# Tuning a minibinder against an SRPBCC domain protein

The target is an SRPBCC domain-containing protein from Burkholderiaceae: MNADVLIDRPPADVWKVISDSAAYSDWNPFITRVDGDFREGATIRIVLGAGTDSMVFKPTVLVVRPEKDLCWRGSVWVRGVFDGTHCIRLTALANGTHLEQTETFSGLLAGRLTKDVIQETRREFQAMNTAVKRRAEANPS

The starting design is a 64-residue minibinder: GAFEIVATILALAEQAKEKHRGKGGPPTDADLAEMTEELAEILSKEFPGAPKQQLRFLARILLR

The site combines a hydrophobic patch with polar edges. Target residues V76, W77, V81, F82, L108, L109 and L113, mostly in loops, supply the nonpolar surface. Alongside them are a loop and strand running from T52 to F57, and a stretch carrying the charged helical residues R112, D116 and E120. The binder meets this surface with helices 1 and 3 and a few loop residues.

The structures here are modeled, so every effect on binding is a prediction rather than a measurement. Each candidate is made from the current lead, which is the best design so far, and is compared with it.

## 1. L58H

L58H is predicted to be a step down from the starting design. Binder L58, on helix 3, rests against target V76 and F82. The histidine variant has no reliable pose, but a polar ring is plausibly a poor partner for these two nonpolar side chains.

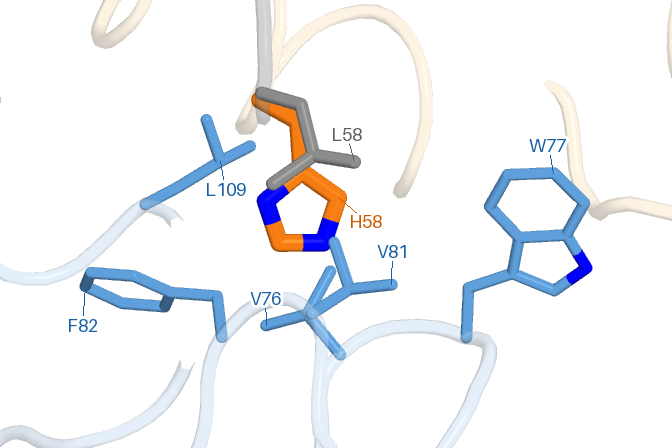
L58H, laid onto the earlier pose near target V76, V81 and F82, with the old side chain gray, the new one orange and target residues blue. Only one of the repeated predictions is pictured each time, with dashes for its possible hydrogen bonds; the discussion ignores those that don't recur across predictions.

## 2. F3M/A50M

The estimated affinity of F3M/A50M is lower than that of the current lead. Binder F3, on helix 1, touches target L108, while the binder's loop residue A50 sits against target W77. The variant cannot be placed with confidence. Methionine may crowd the tryptophan where alanine fits, though either change could be responsible.

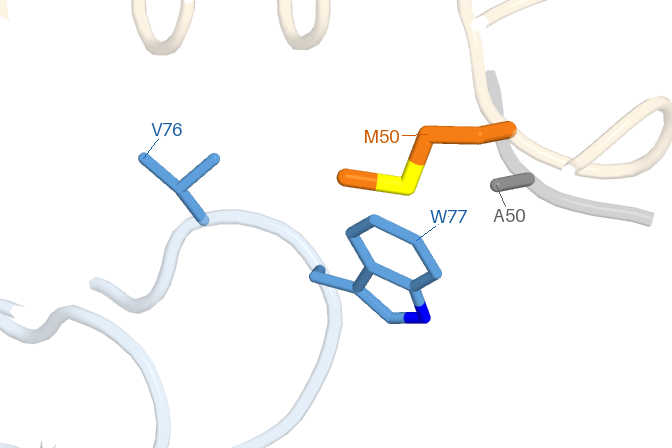
A50M beside target V76 and W77.

## 3. F57I/I61M

Set against the current lead, F57I/I61M comes out worse in the prediction. Both positions lie on binder helix 3, where F57 meets target M55, V76 and F82, and I61 meets target F82 and L113. The new contacts are uncertain. Since both replacements are hydrophobic, shape probably matters at one or both positions.

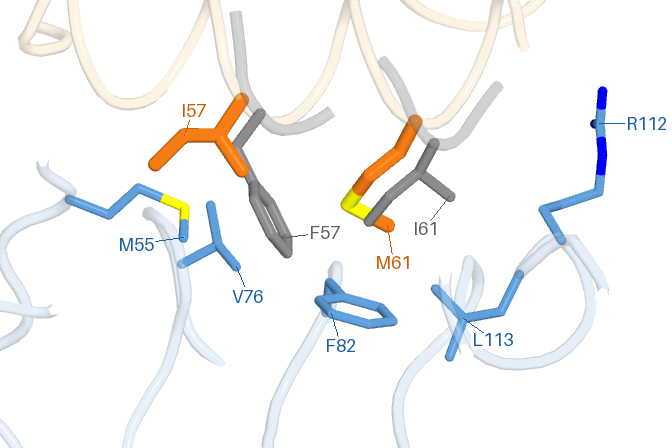
F57I/I61M among target M55, V76, F82 and L113.

## 4. I61L

With I61L, predicted affinity rises, and this candidate becomes the current lead. Leucine keeps isoleucine's contacts with target F82 and L113 and adds R112. The two side chains are the same size, but leucine branches farther from the backbone, which generally suits a helix and may fit this spot better.

The rest of the interface shifts too. Binder Q53 gains a hydrogen bond to the target's T52 backbone, and binder L58 and R64 reach target V81 and T114, respectively. In exchange, binder L10, Q54 and F57 lose their respective packing against target L109, W77 and M55.

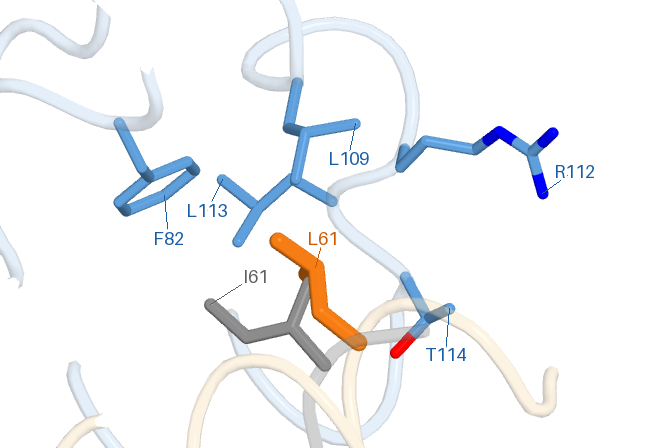
I61L with target F82, R112 and L113.

## 5. F57T

F57T is predicted to be a large setback. In the current lead, the ring of binder F57 lies against target V76, F82 and V117. No dependable pose emerges with threonine, which is probably too short and polar to span that surface.

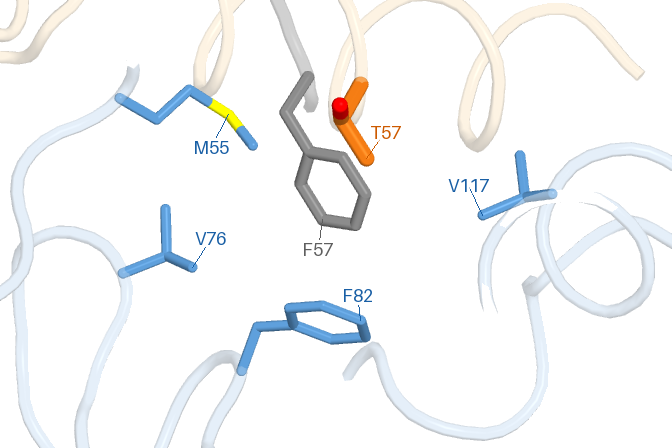
F57T near target V76, F82 and V117.

## 6. L61F

The L61F variant's affinity is estimated to be far below the current lead's. Binder L61 nestles among target F82, R112 and L113. The modeling leaves the new arrangement unresolved, but a rigid aromatic ring may be too bulky for the space leucine occupies.

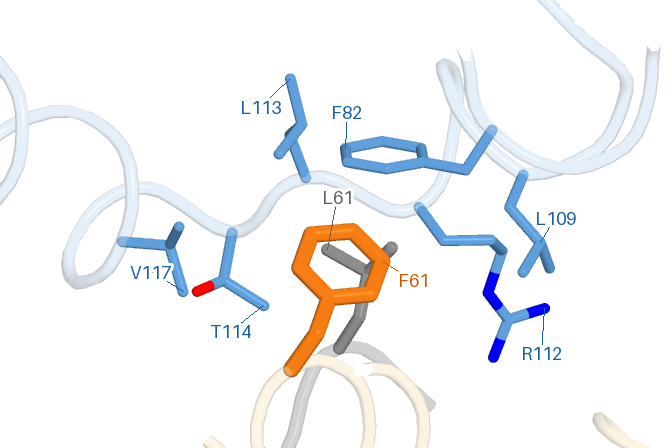
L61F among target F82, R112, L113 and V117.

## 7. A50I

Compared with the current lead, A50I is computed to be much worse. Binder A50 presents just a methyl group to target W77. With no trustworthy pose for the variant, a reasonable guess is that branched isoleucine keeps the binder loop from lying close to the tryptophan.

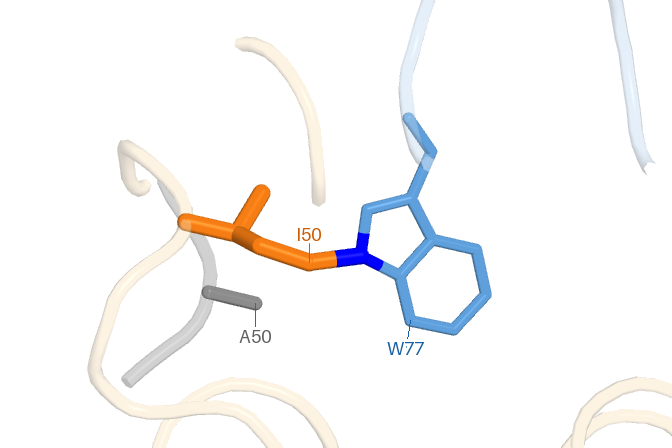
A50I next to target W77.

## 8. V6D

With V6D, expected affinity falls sharply. Binder V6 connects helix 1 to target V81, L108 and L109, all nonpolar. The aspartate variant has no clear placement. Burying a carboxylate here would likely strip away its water without offering a compensating partner.

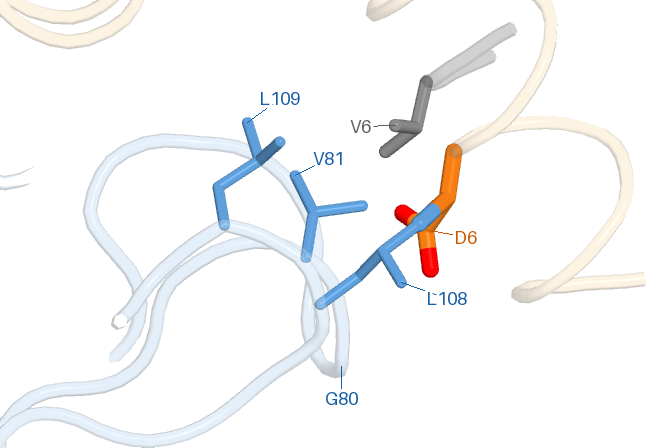
V6D facing target V81, L108 and L109.

## 9. F47Y/A50Y

F47Y/A50Y is a large predicted regression. Binder loop residues F47 and A50 both touch target W77, and where the tyrosines would sit is unclear. Position 47 gains only a hydroxyl, whereas position 50 gains a whole ring as well. Crowding at 50 would agree with A50I, but this pair cannot separate the two effects.

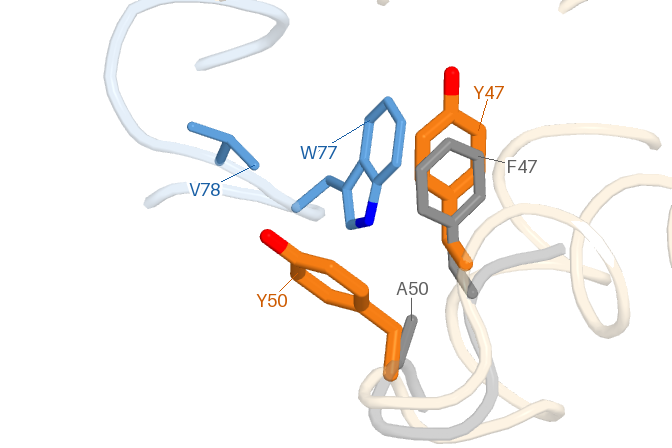
F47Y/A50Y beside target W77 and V78.

## 10. Q53G

The estimate for Q53G puts its affinity below the current lead's. Binder Q53, on helix 3, hydrogen-bonds to the target's T52 backbone and lies along target D53, S54 and M55. The variant's pose is uncertain, but glycine has no side chain to make those contacts and may also loosen the helix.

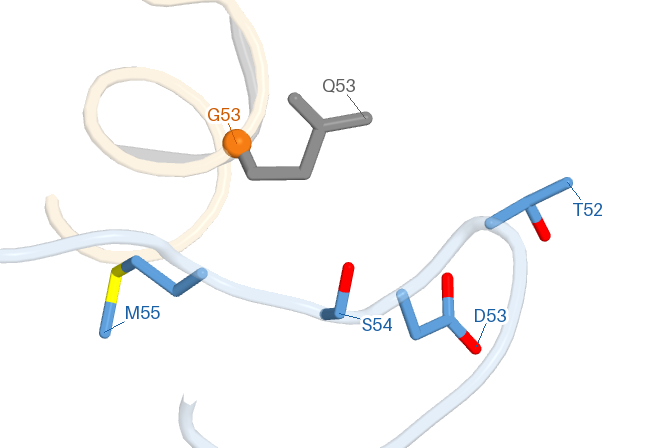
Q53G alongside target T52, D53, S54 and M55.

## 11. R60F

R60F and the current lead come out about even in the prediction, so the change is not kept. Binder R60, on helix 3, touches target V117 and forms a salt bridge with target E120. Phenylalanine retains the V117 contact and gives up the bridge. That ion pair may be worth little, as is common where water competes, or the ring may make up for its loss.

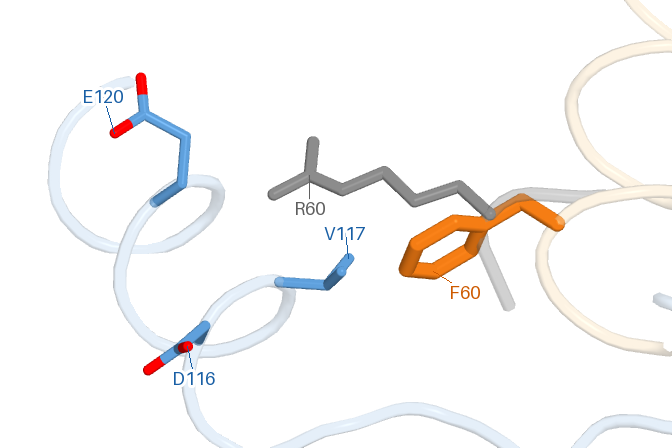
R60F near target D116, V117 and E120.

## 12. Q53H/F57D

With Q53H/F57D, predicted affinity drops steeply. The changes replace the binder's hydrogen-bond partner for target T52 and its ring against target V76, F82 and V117, and no convincing pose results. A charge on that hydrophobic surface is a likely liability, consistent with F57T, although the histidine may contribute.

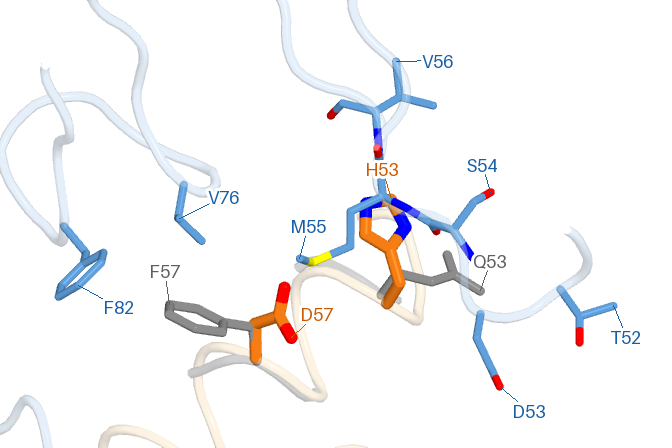
Q53H/F57D, laid onto the earlier pose near target T52, M55, V76 and F82.

## 13. Q54F

Q54F makes about no predicted difference, and the current lead stays. Binder Q54, on helix 3, touches target V76 and hydrogen-bonds to the backbone of target V56 and W77. Phenylalanine cannot make those bonds, and instead lies against target V76, W77 and F82.

Elsewhere, binder P51, L58 and L62 pick up target W77, L109 and R112, respectively. Binder L55 leaves target W77, and binder F57 and L58 both leave target V76. The gains and losses appear to cancel.

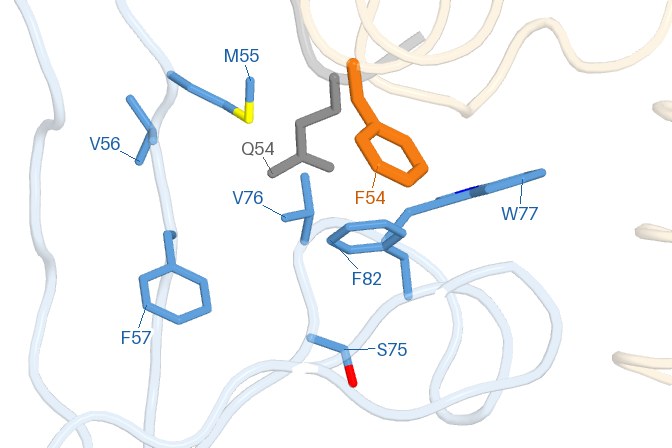
Q54F with target V56, V76, W77 and F82.

## 14. Q53E

The Q53E variant is expected to bind more weakly than the current lead. Glutamate keeps only the contact with target M55, losing D53, S54 and the hydrogen bond to the T52 backbone. It resembles glutamine in shape, but its charged side chain cannot donate a hydrogen bond and may be repelled by target D53.

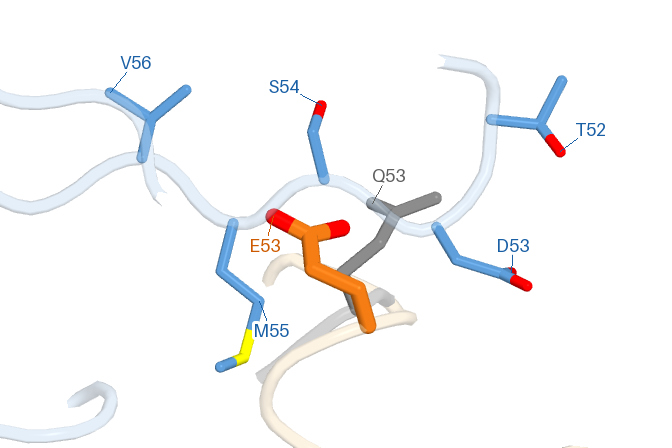
Q53E beside target T52, D53, S54 and M55.

## 15. F3E

Against the current lead, F3E is computed to be far better, and it is carried forward. Binder position 3 only grazes target L108, whether it holds phenylalanine or glutamate, so the contacts do not explain the gain. One possibility is that the binder itself benefits: glutamate replaces an underused hydrophobic ring, and negative charge tends to stabilize the start of a helix.

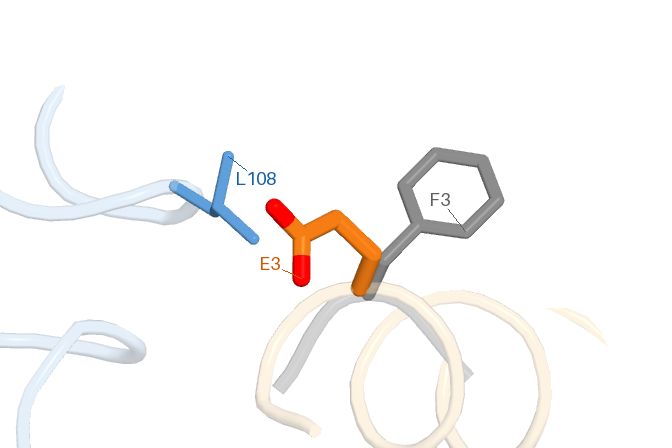
F3E near target L108.

## 16. Q54H/L62A

With Q54H/L62A, modeled affinity rises, and both changes join the current lead. Binder H54 preserves glutamine's hydrogen bonds to the target's V56 and W77 backbone, along with its contacts with target F57 and V76. It also adds packing against target M55 and W77. Farther along helix 3, alanine at 62 loses leucine's contact with target L109 but keeps the backbone hydrogen bond to target R112.

Binder E3 now settles against target L108, and binder P51 against target W77. Binder I5, F57 and L58 lose target V78, V117 and W77, respectively. Histidine's combination of a ring and hydrogen bonding is an appealing explanation, but neither change is tested alone.

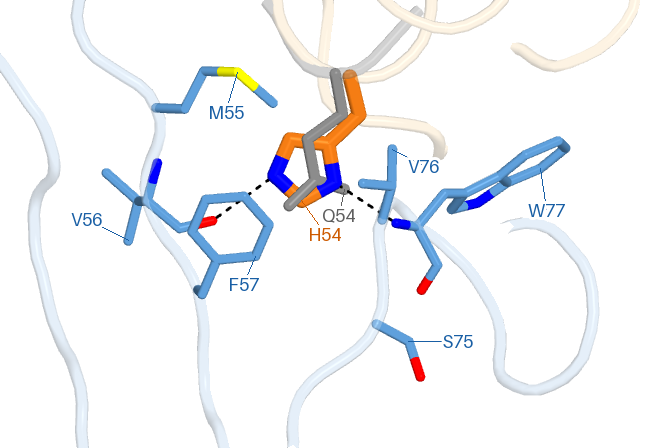
Q54H among target M55, V56, F57, V76 and W77.

## 17. E3I/H54L

E3I/H54L is predicted to fall far behind the current lead. Binder E3, beside target L108, turns hydrophobic again, and leucine at 54 cannot reproduce histidine's bonds to the target's V56 and W77 backbone. The resulting pose is unreliable. Q54F gave up those bonds at little predicted cost, so their loss alone is an incomplete explanation. Leucine may lack a ring's compensating packing, the loss of E3 may hurt, or both.

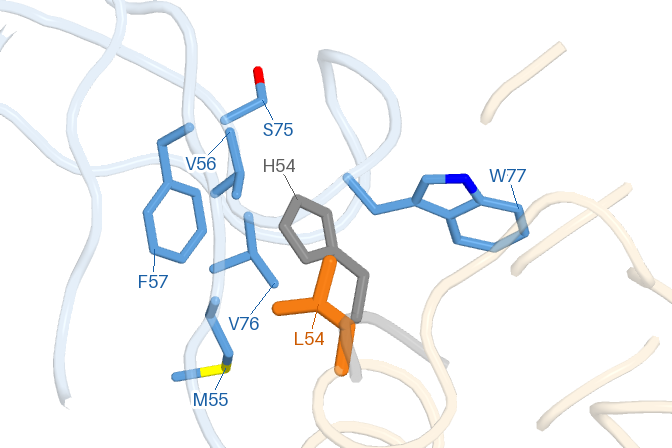
H54L near target M55, V56, V76 and W77.

## 18. Q53Y/L61E

The estimated affinity of Q53Y/L61E is much lower than the current lead's. Tyrosine at binder position 53 trades the bond to target T52 and the contact with D53 for packing against M55 and V56. Glutamate at 61 still touches target F82 but loses R112 and L113, and binder P51 parts from target W77. A charge beside F82 and a missing hydrogen bond could both contribute.

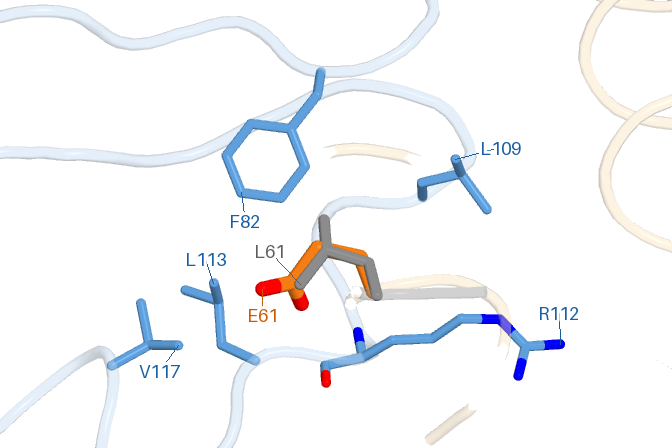
L61E with target F82, R112 and L113.

## 19. L61A

L61A compares unfavorably with the current lead in the prediction, so leucine stays. Where binder L61 reaches target F82, R112 and L113, alanine only brushes R112. Binder L58 gains target W77 and binder R60 gains target V117, but these contacts apparently do not make up for the space left empty.

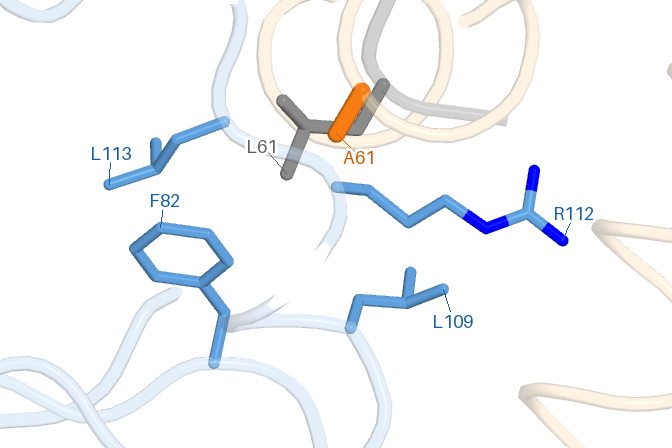
L61A near target F82, R112 and L113.

## The final design

The best design overall is candidate 16, which carries F3E/Q54H/I61L/L62A relative to the start. It is predicted to bind far better than the starting design, and its interface is modeled with confidence.

Its sequence is: GAEEIVATILALAEQAKEKHRGKGGPPTDADLAEMTEELAEILSKEFPGAPKQHLRFLARLALR

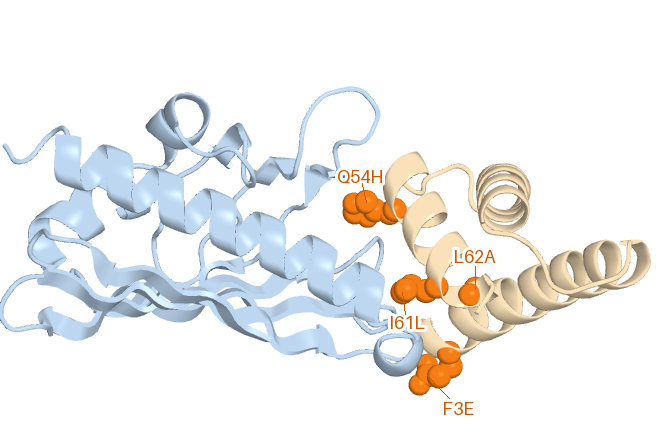
The whole final complex, with the target pale blue, the binder pale orange and the side chains that differ from the start as orange spheres.

## What this target wants from a binder

The predictions favor a hydrophobic center with closely matched shapes. On binder helix 3, that means an aromatic F57 against target V76 and F82, and L58 against target V76 and V81. At binder position 61, facing target F82, R112 and L113, leucine does better than isoleucine, alanine or phenylalanine. Helix 1 contributes a nonpolar V6 against target V81, L108 and L109. Binder I5, F47, A50, P51 and L55 gather around target W77, with position 50 best kept small.

At the edge, the predictions favor side chains that hydrogen-bond to the target's backbone: binder Q53 to target T52, and binder H54 to target V56 and W77. The support for histidine comes only in combination with A62, and phenylalanine at 54 does about as well as glutamine. Glutamate is strongly preferred to phenylalanine at binder position 3, for reasons the contacts leave open. Binder R60 pairs with target D116 and E120 in the final design, although an earlier lead tolerates phenylalanine there.

The changes to avoid, by these predictions, are polar or charged side chains at binder positions 6, 57 and 58, extra bulk at 50, glycine or glutamate at 53, and a side chain much larger or smaller than leucine at 61.